# An antibody interface with an HMA domain protein

The target is a protein containing a heavy-metal-associated (HMA) domain, and the sequence used here may represent just one domain of it.

Target sequence: METKELKFKTNINCSGCVSKVKPFLDKLEGLEAWEVDTENPDKVLSVKISQATDEEIIDTIEEVGFEAELIKE

The site is mostly helical. One stretch presents Lys20, Pro23, Phe24 and Lys27. Another sets the acidic Glu55, Asp59, Glu62 and Glu63 beside Ile58 and Val64, then leads into a loop of Gly65, Phe66 and Glu67.

The binder is an antibody Fv with these starting sequences: VH: QVQLQQSGPRLVRPSQTLSLTCAISGDSVSKEKIRWSWIRQSPSRGLEWLGRTYYRSGWYNDYAVSVKSRITVNPDTSRNQFTLQLNSVTPEDTALYYCARMVVQDPELAFDYWGQGTLVTVSS VL: QSALTQPASVSGSPGQSITISCTGTSSDTAKLNIVSWYQQHPDKAPKVLLYDYKDRVSGVSSRFSGSKSGNTASLTISGLQAEDQADYHCSSITDIHTRVFGGGTKLTVL

Backbone model:
Amino acid sequence: METKELKFKTNINCSGCVSKVKPFLDKLEGLEAWEVDTENPDKVLSVKISQATDEEIIDTIEEVGFEAELIKE
Amino acid sequence: QVQLQQSGPRLVRPSQTLSLTCAISGDSVSKEKIRWSWIRQSPSRGLEWLGRTYYRSGWYNDYAVSVKSRITVNPDTSRNQFTLQLNSVTPEDTALYYCARMVVQDPELAFDYWGQGTLVTVSS
Amino acid sequence: QSALTQPASVSGSPGQSITISCTGTSSDTAKLNIVSWYQQHPDKAPKVLLYDYKDRVSGVSSRFSGSKSGNTASLTISGLQAEDQADYHCSSITDIHTRVFGGGTKLTVL
Repeated sequence: METKELKFKTNINCSGCVSKVKPFLDKLEGLEAWEVDTENPDKVLSVKISQATDEEIIDTIEEVGFEAELIKE
Repeated sequence: QVQLQQSGPRLVRPSQTLSLTCAISGDSVSKEKIRWSWIRQSPSRGLEWLGRTYYRSGWYNDYAVSVKSRITVNPDTSRNQFTLQLNSVTPEDTALYYCARMVVQDPELAFDYWGQGTLVTVSS
Repeated sequence: QSALTQPASVSGSPGQSITISCTGTSSDTAKLNIVSWYQQHPDKAPKVLLYDYKDRVSGVSSRFSGSKSGNTASLTISGLQAEDQADYHCSSITDIHTRVFGGGTKLTVL
């Protein structure tokens, strides 16, 4: 399976906050894996995607009340 | 202080286009992490979210399924406003129309500022 | 019908507590985490009271509180006062692109 890795700066800053986004990220088709490093100053969300887009991930995060910005490299 | 001021006709004939404008002061229609919505209210249907426009590296729209084939919501950055166009109206579109701001953060996912409301009657 | 169900009306006497429910489908429990509640007096636009189902907007009285259990979010108004007589609406999403309101609840203070 061909996958791509992306990273986002977020404000998802606690385990309760991760629990809030989890049901919505888990339902997102084409998002194969994800994790949030809440100890990182930028609260980095790391994703592996097959068919999902960076915009769909940002949409999902924002519709749960958090912010995300793609880290470009 | 954010204020939303609505304008537009109050009487529209069946099959015509309903057009309303929401002028924004104290904020910018192109401000990121804000979503600008139209919501209507009638005795039979209560509050009904119709659609929105917002800016995130470009303009985006989302529309309720019930009106998706007839609705357009457009930003106008030069006048700092956004508009509603609802085509092919019927008497079922008679309602009190609001524009509203939704913030992604603080408070999260809340319509925190609303226009004054415009009662639109669709009648021959 | 709306994906969020509210009772059409509730009533209470001054000083009592009342609760207004907002029920989603059994598959909607995650969406209840982001419920917001609005108060609407006659001839006025709605005013947001709560977000994230339980958090009060700044300036909102602590008499208003929110909770959830199963597929139901609830707004509780303690120490009921005459000015609490209004319509109350809950809101959430049907999906990440679409917002929805409950049918609304008329609160009468007797």

The prefixes H: and L: mark its heavy and light chains, each numbered sequentially, and unprefixed residues belong to the target. All structures and binding effects are computed rather than measured. Each variant is built from, and compared with, the best design so far, called the working design.

## The acidic helix and its flanks

The H:valine 104 to lysine variant, altered in CDR-H3, looks like a far worse binder than the starting design in the prediction. The valine rests against Glu62 and Gly65. A long, charged side chain may fit poorly here despite the nearby acids, but the variant has no reliable pose to confirm this.

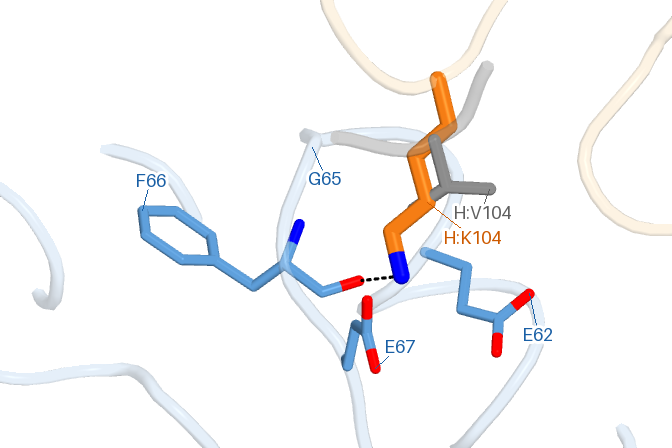
H:valine 104 to lysine near Glu62, Gly65, Phe66 and Glu67, with the old side chain gray, the new one orange and target residues blue. Throughout, dashed lines are the polar contacts of just the one model drawn; some don't hold up in repeat predictions, and the text doesn't count them.

Changing H:arginine 35 to asparagine in CDR-H1 and L:alanine 30 to isoleucine in CDR-L1 seems to diminish predicted affinity sharply. The arginine forms salt bridges with Glu62 and Glu63, while the alanine lies against Pro23 and Phe24. Lost charge or added bulk could be responsible, although the new complex cannot be placed with confidence.

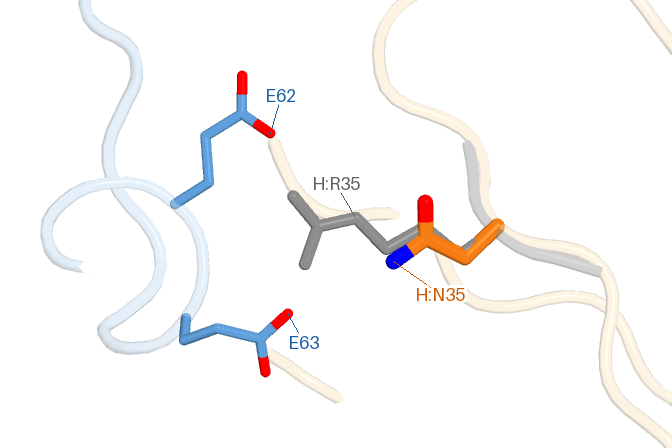
H:arginine 35 to asparagine beside Glu62 and Glu63, overlaid on the earlier pose.

With H:tyrosine 54 to lysine and H:arginine 56 to tyrosine in CDR-H2, plus L:lysine 31 to tyrosine in CDR-L1, the antibody is predicted to bind more tightly. H:Lys54 pairs with Glu55 and Asp59, where the tyrosine only grazed Asp59. H:Tyr56 gives up salt bridges to Asp59 and Glu62, but lies along Asp54, Glu55 and Ile58 and hydrogen-bonds to Asp54. L:Tyr31 keeps the Phe24 contact and adds a hydrogen bond to Lys27. Their contributions cannot be separated, and all three enter the working design.

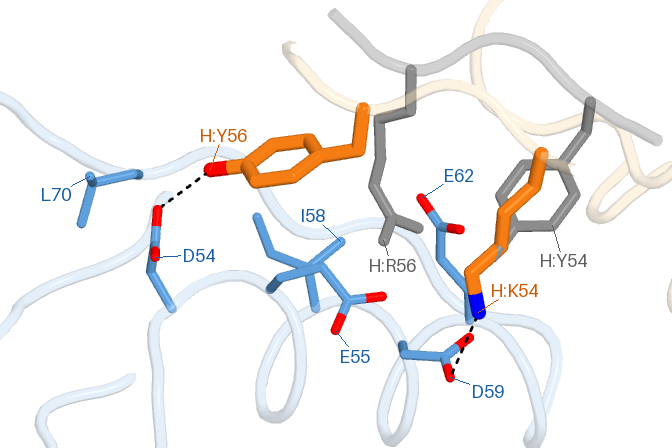
H:tyrosine 54 to lysine and H:arginine 56 to tyrosine near Asp54, Glu55, Ile58, Asp59 and Glu62.

The L:isoleucine 96 to methionine variant, in CDR-L3, is modelled as a worse binder than the working design. Isoleucine touches Thr60 and Glu63, whereas methionine retains only Thr60. The branched side chain probably fills this space better, and it stays.

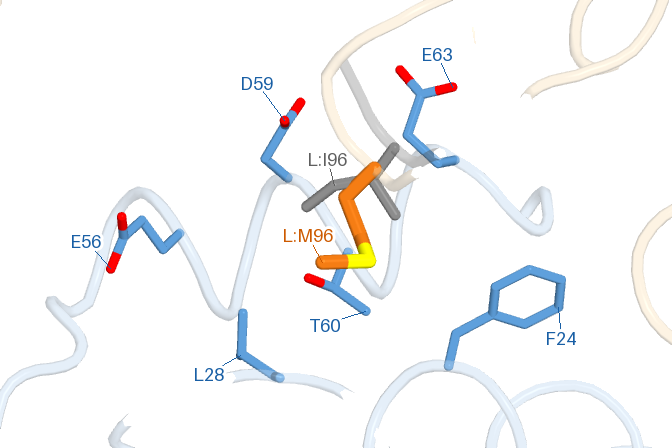
L:isoleucine 96 to methionine among Phe24, Asp59, Thr60 and Glu63.

Changing H:tyrosine 60 to glutamate in CDR-H2 is expected to diminish affinity greatly. A ring that rests on Glu55 becomes a carboxylate close to both Glu55 and Asp59. Repulsion between like charges is the likely cost, and the tyrosine is kept.

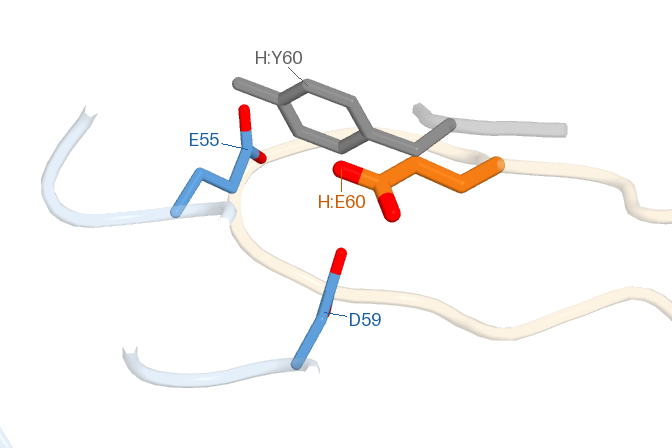
H:tyrosine 60 to glutamate beside Glu55 and Asp59.

## The helix end and the adjoining loop

With H:glutamate 108 to leucine in CDR-H3, the antibody is predicted to bind less tightly. Either residue touches Gly65, but neighboring H:Leu109 loses its packing against Val64 and Gly65. The penalty may therefore be indirect, arising from a shift in the antibody loop.

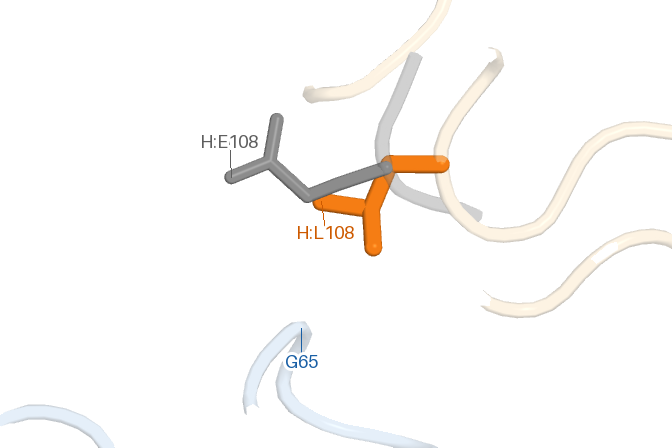
H:glutamate 108 to leucine next to Gly65.

The variant combining H:arginine 35 to glycine with L:isoleucine 34 to proline, in CDR-L1, looks far worse in the prediction. In the working design, the arginine bridges to Asp59, Glu62 and Glu63, and the isoleucine covers Val64. Glycine removes the charge and proline may distort its loop, but no dependable pose shows what happens.

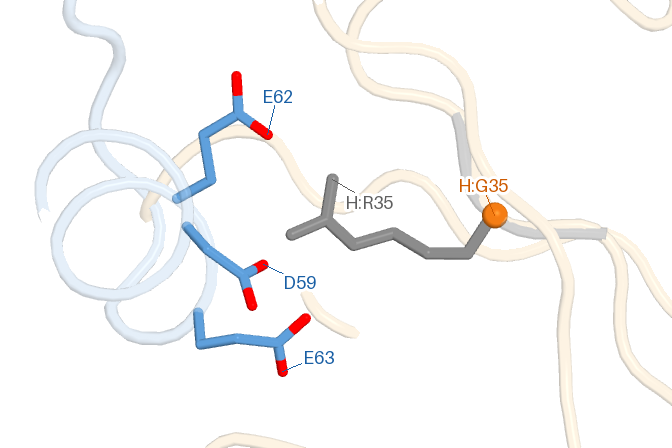
H:arginine 35 to glycine near Asp59, Glu62 and Glu63, overlaid on the earlier pose.

Changing H:glutamine 105 to glycine in CDR-H3 seems to enhance computed affinity. Glutamine touches Glu67 and hydrogen-bonds to the Gly65 backbone. Glycine instead makes a backbone-to-backbone hydrogen bond with Glu62, while H:Val104 gains contact with Glu63 and L:Ile96 with Phe24. Removing the side chain plausibly lets the loop settle against the helix, outweighing losses such as the H:Arg35 bridge to Glu62. The glycine is carried forward.

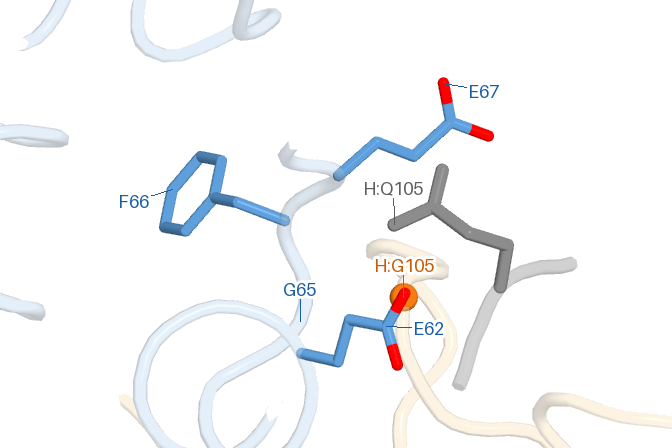
H:glutamine 105 to glycine near Glu62, Gly65, Phe66 and Glu67, with the old binder overlaid on the new pose.

With H:arginine 35 to asparagine and, in CDR-L2, L:aspartate 52 to threonine, the antibody is expected to bind far less tightly. Asparagine offers a hydrogen bond to Glu63 in place of salt bridges to Asp59 and Glu63. Threonine loses the aspartate's bridge to Lys20 and finds no lasting partner. Both chains give up charge pairing, so neither substitution can take the blame alone.

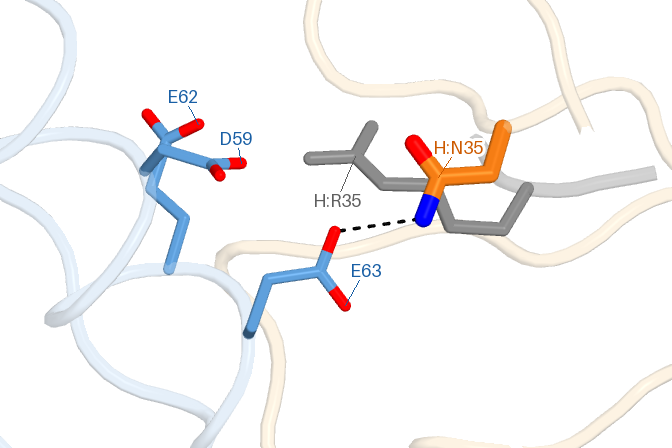
H:arginine 35 to asparagine facing Asp59, Glu62 and Glu63.

The H:valine 104 to arginine variant is modelled as a far worse binder. Valine fits against Glu62 and Glu63. Arginine forms a salt bridge with Glu62 and reaches Gly65 and the Phe66 backbone, but the backbone bond between H:Gly105 and Glu62 disappears. Together with the lysine result, this suggests that compact fit matters more here than complementary charge.

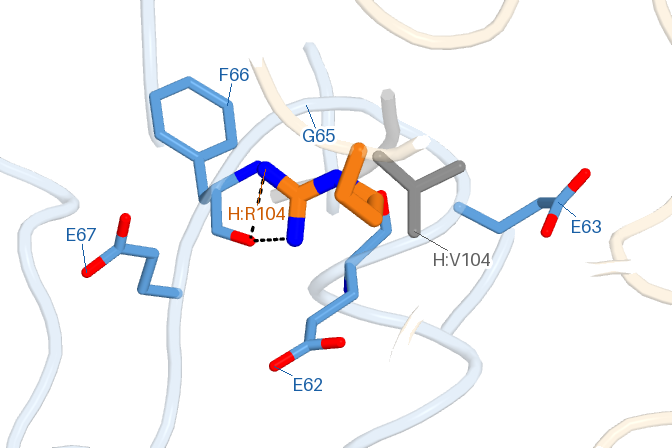
H:valine 104 to arginine near Glu62, Glu63, Gly65 and Phe66.

## The Lys20–Phe24 face and the Glu62 region

Changing L:tyrosine 31 to isoleucine seems to leave predicted affinity about intact. Isoleucine only brushes Phe24 and cannot make the tyrosine's hydrogen bond to Lys27, but L:Ala30 gains contact with Phe24. The tyrosine's contacts may be minor or easily offset. With no clear gain, the working design keeps it.

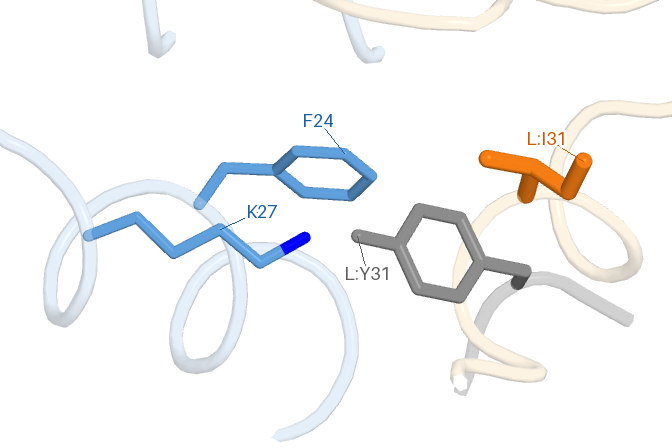
L:tyrosine 31 to isoleucine beside Phe24 and Lys27.

With H:tyrosine 56 to arginine and, in CDR-L1, L:asparagine 33 to glutamine, the antibody is predicted to bind more tightly. Arginine gives up the tyrosine's contacts with Glu55 and Asp59, keeps Ile58 and restores the salt bridge to Glu62. Glutamine trades packing against Lys20 for glancing contact with Ser19, Lys20 and Pro23, while L:Ile34 regains Val64. The salt bridge is a plausible source of the gain, but it is not tested alone. Both substitutions are adopted.

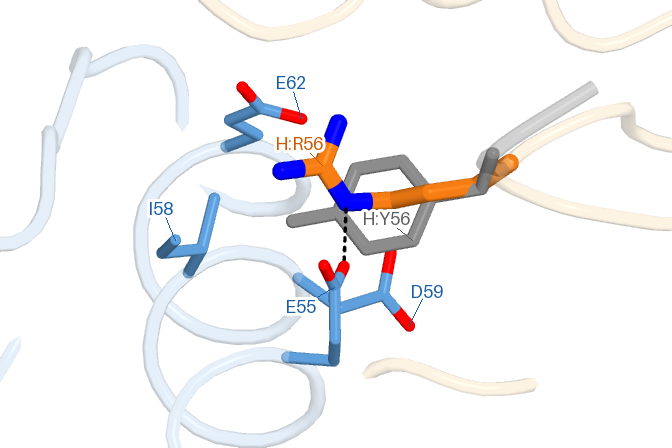
H:tyrosine 56 to arginine near Glu55, Ile58, Asp59 and Glu62.

The variant pairing H:glycine 105 to tryptophan with L:isoleucine 34 to glycine looks like a far worse binder in the model. Tryptophan leans on Glu67 and forfeits the backbone bond to Glu62, while L:Gly34 loses the isoleucine's hold on Lys20 and Val64. Added bulk in one loop and a gap in the other may both contribute.

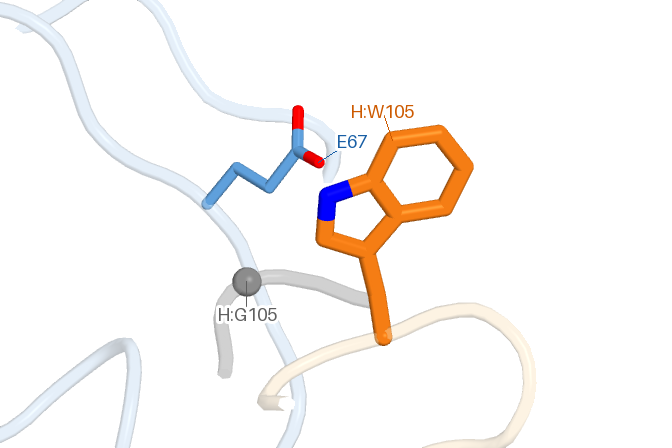
H:glycine 105 to tryptophan beside Glu67, with the old binder overlaid on the new pose.

Changing H:glycine 105 to phenylalanine seems to diminish computed affinity severely. The ring lies across Gly65, Phe66 and Glu67, but the backbone bond to Glu62 is lost, as is the contact of H:Val104 with Glu63. This single substitution supports the inference that a large side chain here keeps CDR-H3 from its preferred position.

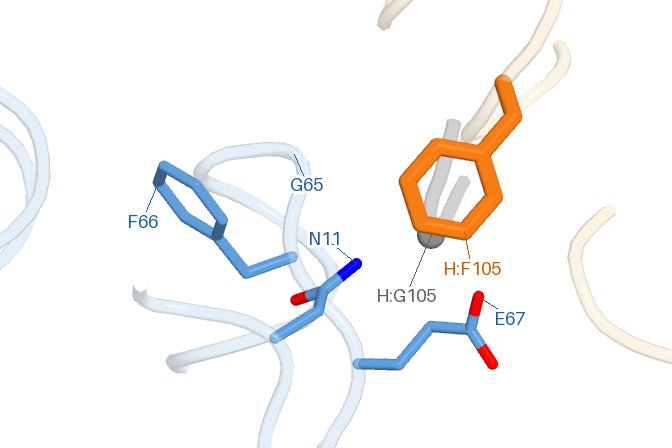
H:glycine 105 to phenylalanine near Asn11, Gly65, Phe66 and Glu67, with the old binder overlaid on the new pose.

With H:arginine 56 to lysine and L:aspartate 52 to tryptophan, the antibody is expected to bind less tightly. Lysine pairs with Asp59 and Glu62 but lacks the arginine's contact with Ile58. Tryptophan replaces the Lys20 salt bridge with packing against Lys20 and Phe66, and both L:Ile93 and L:Ile96 leave Phe24. Any of these losses could matter, and neither substitution is kept.

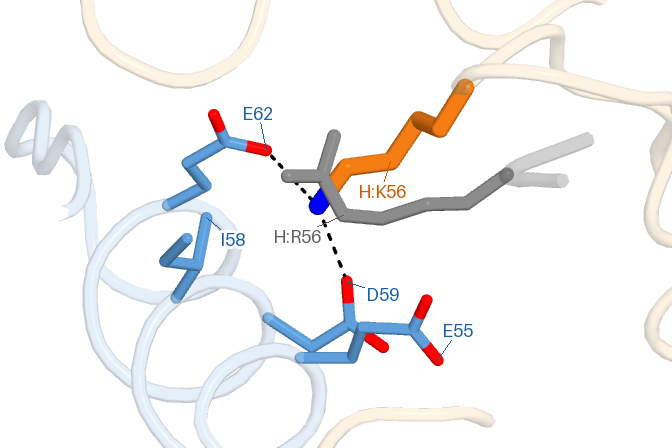
H:arginine 56 to lysine near Glu55, Ile58, Asp59 and Glu62.

## The interface as a whole

The best design carries H:Lys54, H:Gly105, L:Tyr31 and L:Gln33, with H:Arg56 back as it began. It is predicted to bind far better than the starting design, and its interface is modelled with confidence.

Final sequences: VH: QVQLQQSGPRLVRPSQTLSLTCAISGDSVSKEKIRWSWIRQSPSRGLEWLGRTKYRSGWYNDYAVSVKSRITVNPDTSRNQFTLQLNSVTPEDTALYYCARMVVGDPELAFDYWGQGTLVTVSS VL: QSALTQPASVSGSPGQSITISCTGTSSDTAYLQIVSWYQQHPDKAPKVLLYDYKDRVSGVSSRFSGSKSGNTASLTISGLQAEDQADYHCSSITDIHTRVFGGGTKLTVL

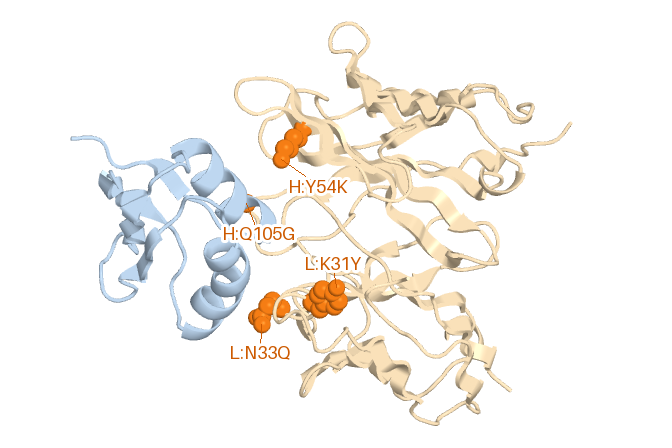
The final complex, with the target pale blue, the binder pale orange and side chains that differ from the start as orange spheres.

The predictions favor positive charge facing Asp59, Glu62 and Glu63, supplied by H:Arg35, H:Arg52, H:Lys54, H:Arg56 and L:Arg99. On the target's basic side, L:Asp52 and L:Asp28 pair with Lys20 and Lys27. These roles rest on modelled contacts and combined substitutions, so the worth of each residue alone is uncertain.

They also favor a compact CDR-H3, with valine at H:104 and glycine at H:105, and nonpolar packing from L:Ile34, L:Ile93, L:Ile96 and H:Leu109 around Phe24 and Val64. Position L:31 accepts either tyrosine or isoleucine.

They disfavor an acid at H:60, long basic side chains at H:104, aromatic bulk at H:105, leucine at H:108 and methionine at L:96, as well as every tested combination that removes H:Arg35, L:Ile34 or L:Asp52. On this surface, a new contact is not expected to help if it costs the close fit against the acidic helix.